Side-chain swaps in a minibinder against a DUF1284 protein

The target was a DUF1284 domain-containing protein from Alphaproteobacteria.

Target sequence: MTVRLRGHHLLCMLTFVGEGYTADFVANYRRVAARLTEGETIEIVDGPDDLCQPLTHSETAHCFRDSVLERDRKAKDAVAQLLSRPVATGTVITPDATLLARLRAAFATGSVRSACHDCEWSSLCDGIAAEGYGGALVNPPAA

Starting binder: SARKRLMDILNQLILLKVRGDYEGFMRAARRLARFAKRHAPRSAYRAARRAVRALERGDIEAYDESFAEFQQALYRGGVIKPN

Modelled complex:
């Protein structure tokens, strides 16, 4: 009952619009986005997470590279500062409307985006945020 | 670099699709195919061509399939990497 997310995926989910690396990756991401939208809790993990699950062993090794681990650390630190609470391995977070709104507001200003600086997708995420997250697939639960 | 320019075009294309800017989307798709002809693996180029042809006939389902094949070919070819 818990979606396992690494640190920088906590930010990436805010702008997911159904595009990605492979059809299998996108299909999995859509399923995870639906679980998050239904309010399933998030557990922060190190290394490969539920979004990485359809990747090959070589792509899994990429998930342990120093540059990706550094992005995770930056994301966790930025979100911890935003929320005034620890965000570390094992932290459980509920993706309710209040949390998503706070994260999206901070994301749109750039204040939590040090992890995104070198991301190849950064300009897409900029655009989605600037236009109010139209097309985003992670949403608060229906009322 | 060619990789950076390809990613810029790809990101703009996706954003234009999300916006519903049909004319911009068509122009970006054609730009992507022209760029892929010169700078991407042959299989990625062929998928980009199919995606443009699908858009030109108004077949959004075929476009989505061909575009997914394009992205997969870039990923398998090492042009784009997992985050």

Nothing was measured: all structures and effects on binding were computed predictions.

The first variant was N11E+N83Y. Binder N11, on helix 1, hydrogen-bonded to target S123 and the E120 backbone and lay against W121 and L124. At the binder's tail, N83 bonded to target R71 and, through its backbone, H8 and Y21. Predicted binding was reduced, so the starting design remained the baseline. Glutamate lost the hydrogen bonds at 11, while tyrosine traded target R71 for W121; either could have been responsible.

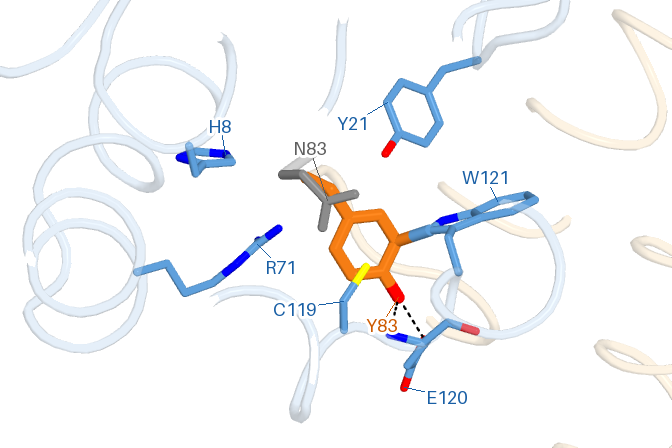
N83Y, with the old side chain gray, the new one orange, and target residues including H8, Y21, R71 and W121 blue. Throughout, dashed lines are the polar contacts of just the one model drawn; the description keeps to bonds found in a majority of the models.

N11T+Q71F changed the same asparagine along with binder Q71, which bonded from helix 4 to the target's G20 backbone. This left predicted binding essentially unchanged. Both positions lost their hydrogen bonds, but threonine rested on target S123 and L124 and phenylalanine on G20 and W121, so new packing may have offset the loss.

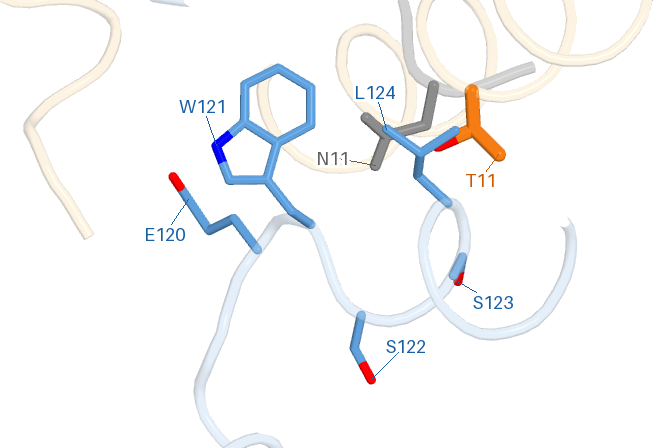
N11T beside target E120, W121, S123 and L124.

N11G+F67V removed the asparagine side chain and shrank binder F67, which lay against target E19. Predicted binding held steady. Both replacements only grazed the target, while binder D8 picked up a hydrogen bond to target S123, perhaps compensating.

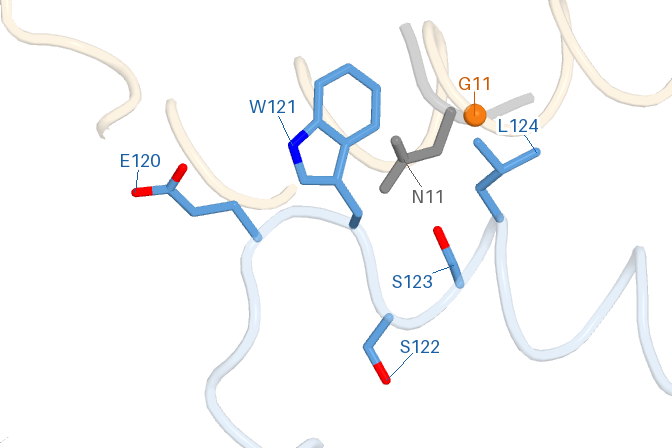
N11G near target W121, S123 and L124.

R42P altered a binder residue on helix 3 with no persistent target contact. There was no real change in predicted binding, presumably because proline also stayed clear of the interface.

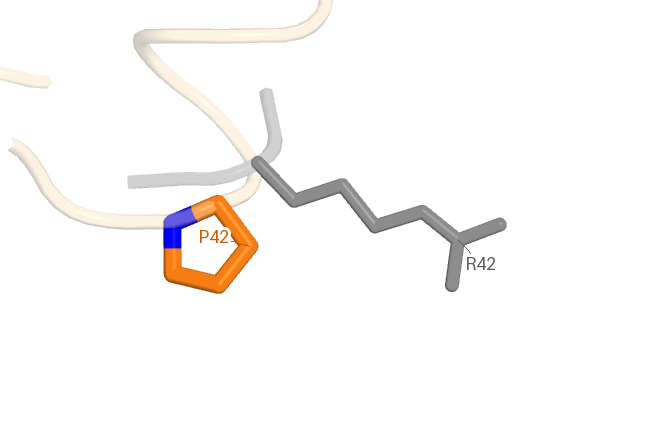
R42P, with no target residue near enough to draw.

Q71M, also made on the starting design, replaced the glutamine that bonded to the target's G20 backbone. Predicted binding improved greatly, and this became the baseline. Methionine settled against target W121, and helix 1 gained contacts too: binder I14 reached W121, L15 reached target L124, and N11 bonded to the L124 backbone. A flexible, nonpolar side chain probably completed a hydrophobic cluster around the tryptophan, outweighing the lost bond.

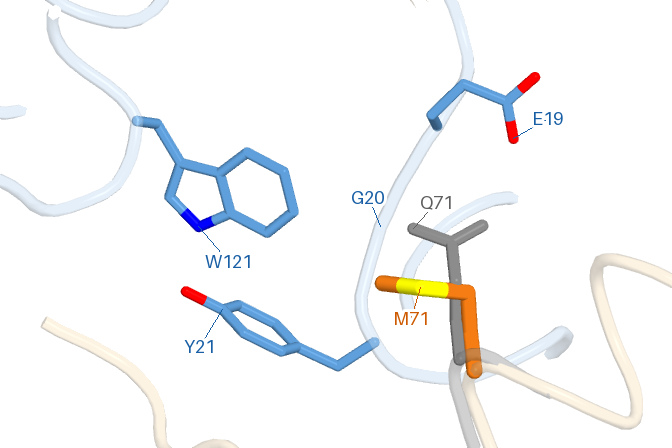
Q71M among target E19, G20, Y21 and W121.

L10F enlarged a binder leucine that rested on target W121. The swap sharply reduced predicted binding. Phenylalanine still touched W121, but the helix 1 contacts gained with Q71M vanished, suggesting that the ring wedged the surfaces apart.

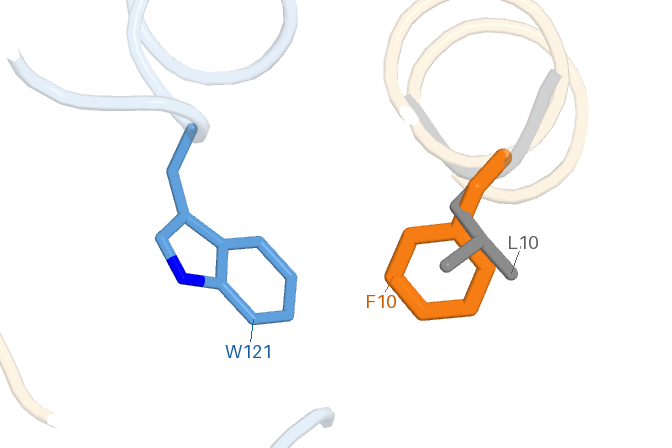
L10F next to target W121.

R3Y replaced the binder arginine that formed a salt bridge with target E120. Predicted binding stayed about level. Tyrosine lay against E120 and hydrogen-bonded to it, apparently an adequate substitute for the charge pair.

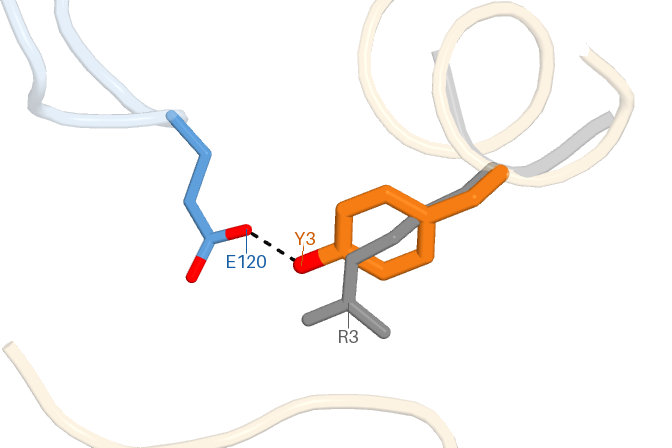
R3Y next to target E120.

I14K+N83E put charges at binder I14, which contacted target E19, W121 and L124, and at binder N83, now resting on target R71. A large reduction in predicted binding followed. Lysine kept the same neighbors, placing a charge in a largely hydrophobic patch. Glutamate formed a salt bridge with target R71 but also approached the acidic E120. Charge burial, repulsion or both could explain the result.

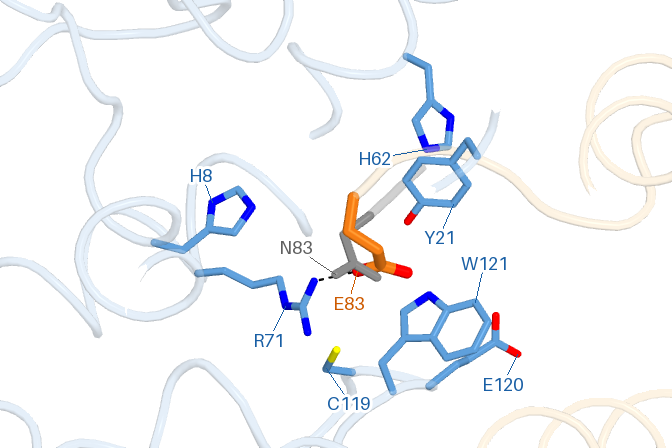
N83E among target H8, Y21, R71 and E120.

N11Q lengthened the binder amide that bonded to target S123 and the E120 and L124 backbones. Predicted binding was effectively unchanged. Glutamine bonded to the backbone along that same stretch, so it seemed to do much the same job.

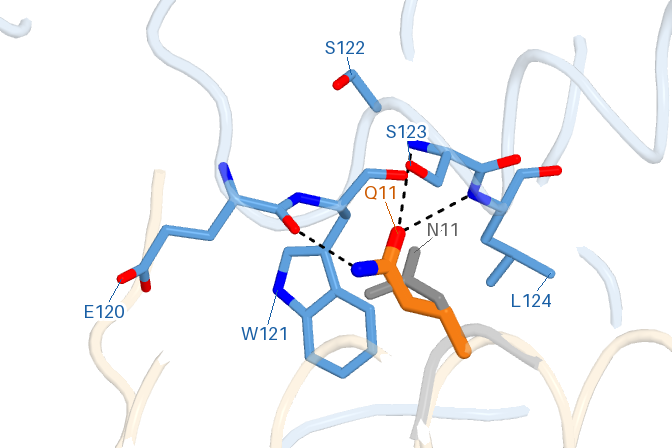
N11Q alongside target E120, S123 and L124.

M71H exchanged the binder methionine lying on target W121 for a polar ring. Predicted binding was strongly reduced. Histidine touched W121 and restored the bond to the target's G20 backbone, but binder I14 lost W121 and N11 lost its bond to target L124. As with glutamine, that G20 bond looked like a poor trade for nonpolar packing.

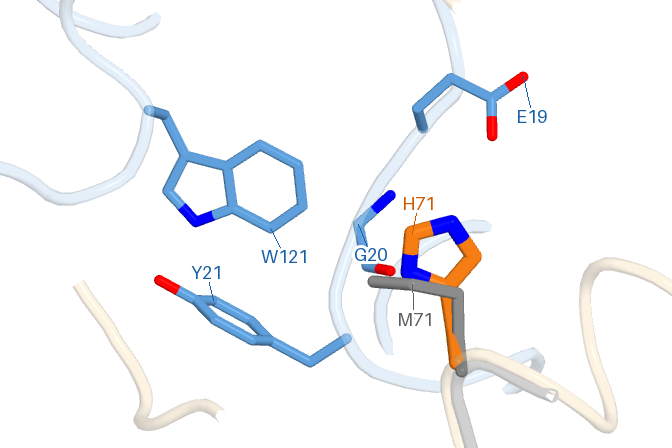
M71H among target G20, Y21 and W121.

R19A trimmed the binder arginine paired with target E131. Predicted binding hardly moved. Alanine only brushed E131, suggesting that the salt bridge contributed little, as is common where water competes for the charges.

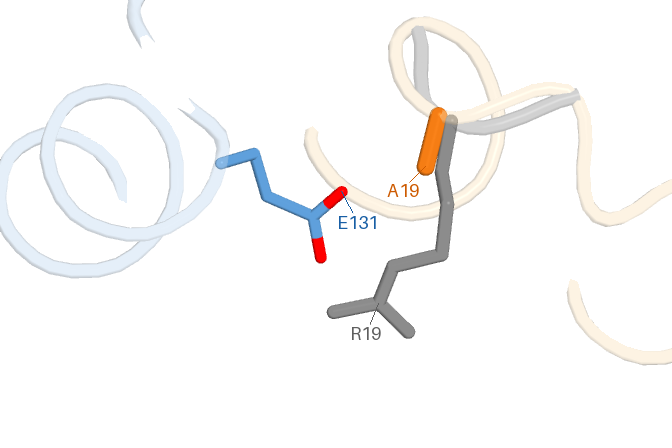
R19A opposite target E131.

R19H put histidine in place of that same partner of target E131. Again predicted binding was comparable, and Q71M alone remained the baseline. Histidine touched E131 without a salt bridge, consistent with a tolerant position.

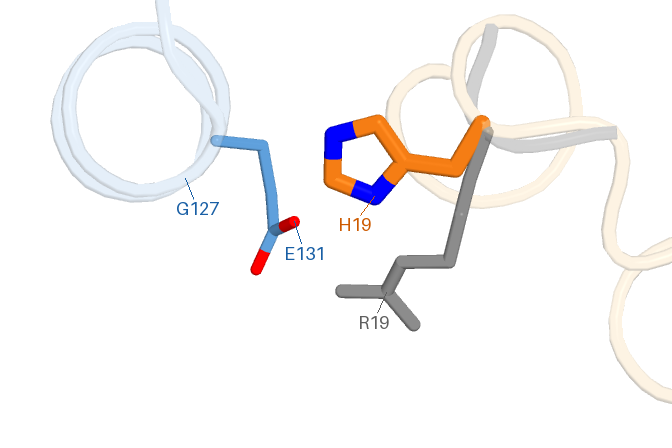
R19H near target G127 and E131.

N11T+Y75I changed the hydrogen-bonding asparagine together with binder Y75, whose ring covered target Y21 and T22. The pair reduced predicted binding. Threonine lost the hydrogen bonds, and isoleucine reached only Y21. Since N11T had been tolerated earlier, the lost ring was the likelier cause, though neither swap was tried alone.

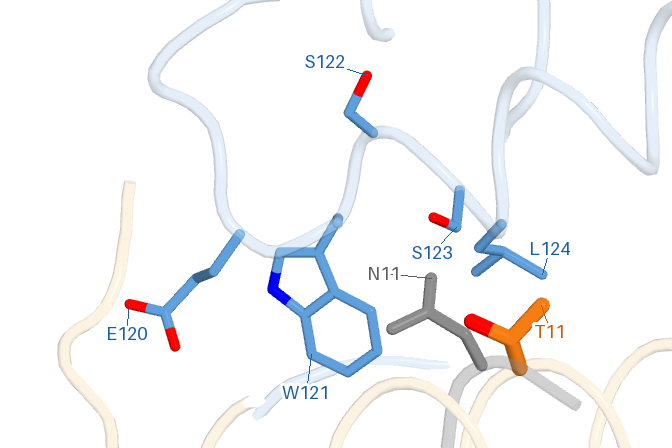
N11T facing target E120, S123 and L124.

A68I+Q72E altered neighboring turns of helix 4. Binder A68 had no lasting target contact, while Q72 touched target T22 and shared a backbone hydrogen bond with Y21. Predicted binding improved, and both swaps joined Q71M in the baseline. Isoleucine reached target T22 and A23; glutamate kept the old contacts and added a bond to the A23 backbone. Extra packing may have helped, as may a carboxylate at the start of a target helix, where backbone NH groups are free.

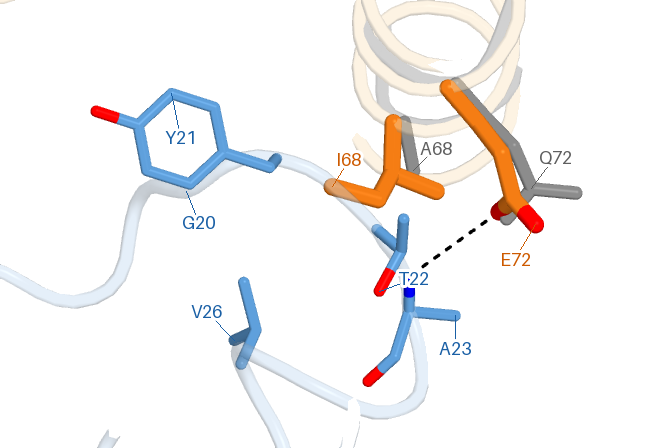
A68I+Q72E beside target Y21, T22 and A23.

N11H+N83T replaced the binder asparagine facing target E120 through L124 and the terminal one, whose backbone bonded to target H8 and Y21. Predicted binding was reduced. Histidine lacked the bond to target L124, threonine touched target W121, and binder L10 and I14 both lost W121. The cluster had probably loosened, though which swap did it was unclear.

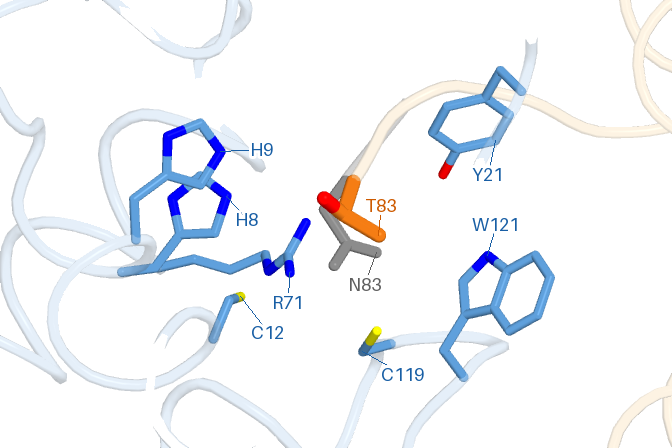
N83T among target H8, Y21, R71 and W121.

K81F+P82M changed the binder's tail, where the K81 backbone bonded to target Y21, and P82 lay against target Y21, L55 and E59 with a backbone bond to H62. Predicted binding came out much the same. Phenylalanine kept the backbone bond, while methionine contacted target Y21, F25 and L55. That greasy contact may have balanced the tail's lost bonds to target H62 and H8.

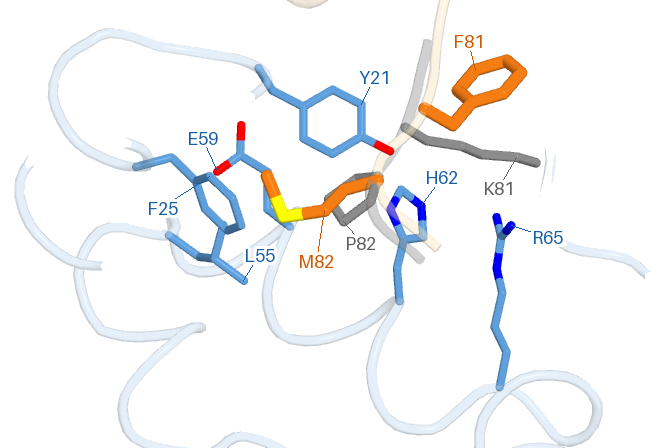
K81F+P82M near target Y21, F25, L55 and H62.

L15W+I68Q replaced binder L15, which touched target L124, G127 and I128, and binder I68, which touched target T22 and A23. The variant roughly matched the baseline in predicted binding. Tryptophan kept only G127 and bonded to its backbone; glutamine kept T22 and A23 and bonded to the target's G20 backbone. These bonds plausibly made up for lost packing.

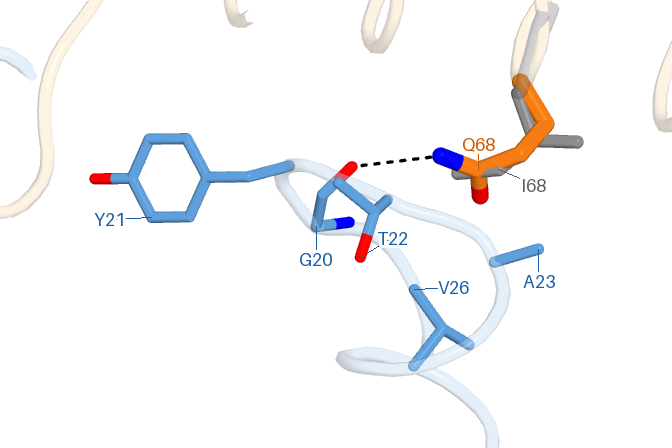
I68Q beside target G20, T22 and A23.

N11Y+N83W put large aromatics in place of both binder asparagines, one bonded to target E120, S123 and L124, the other to H8 and Y21. Predicted binding was greatly reduced. Tyrosine made no hydrogen bonds, and tryptophan pressed against target C12, Y21, C119 and W121. Binder L10 and I14 again lost W121, so the added bulk may have displaced better contacts.

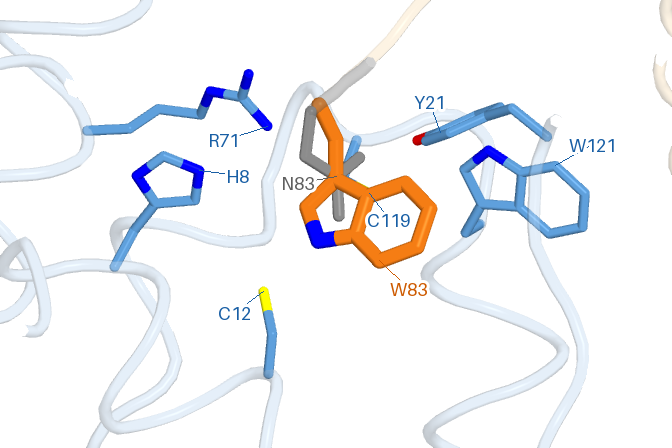
N83W among target C12, Y21, C119 and W121.

M71F replaced the binder methionine, by now touching target Y21 and W121. This reduced predicted binding. Phenylalanine kept both contacts and added target G20, but binder I14 lost W121 and I68 lost target T22. Hydrophobicity alone seemed insufficient, with the rigid ring fitting less well than a flexible chain.

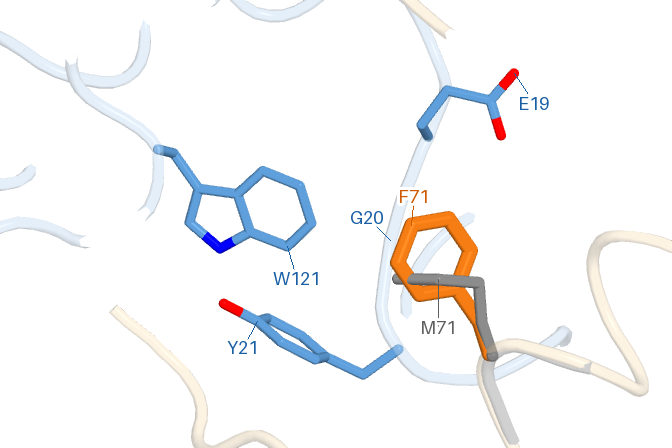
M71F among target G20, Y21 and W121.

The best design overall was A68I+Q71M+Q72E, with predicted binding greatly improved over the start and a confidently modelled interface.

Final binder: SARKRLMDILNQLILLKVRGDYEGFMRAARRLARFAKRHAPRSAYRAARRAVRALERGDIEAYDESFIEFMEALYRGGVIKPN

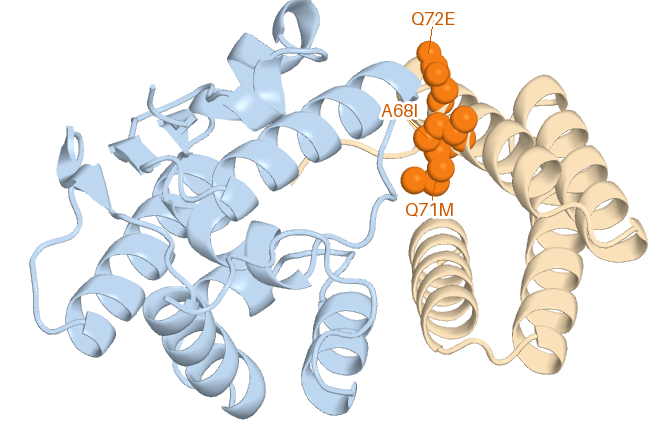
The final complex, with the target pale blue, the binder pale orange, and A68I, Q71M and Q72E as orange spheres.

The predictions favored a binder that surrounded target W121 and L124 with closely fitting aliphatic side chains, supplied by M7, L10, I14, L15 and M71. Methionine at 71 was the clearest preference, ahead of glutamine, histidine and phenylalanine. Along target Y21 to A23, they favored binder I68 and E72 as a pair and probably an aromatic ring at 75, with the tail backbone bonding to target H8 and Y21. An amide suited binder position 11 without appearing essential, and the salt bridges from 3 and 19 were replaceable. The things to avoid were rings at binder 10 and 71 and, less certainly, a charge at 14 or replacement of N83, both tried only alongside other swaps. New contacts tended to go with weaker predicted binding when helix 1 lost its packing against target W121.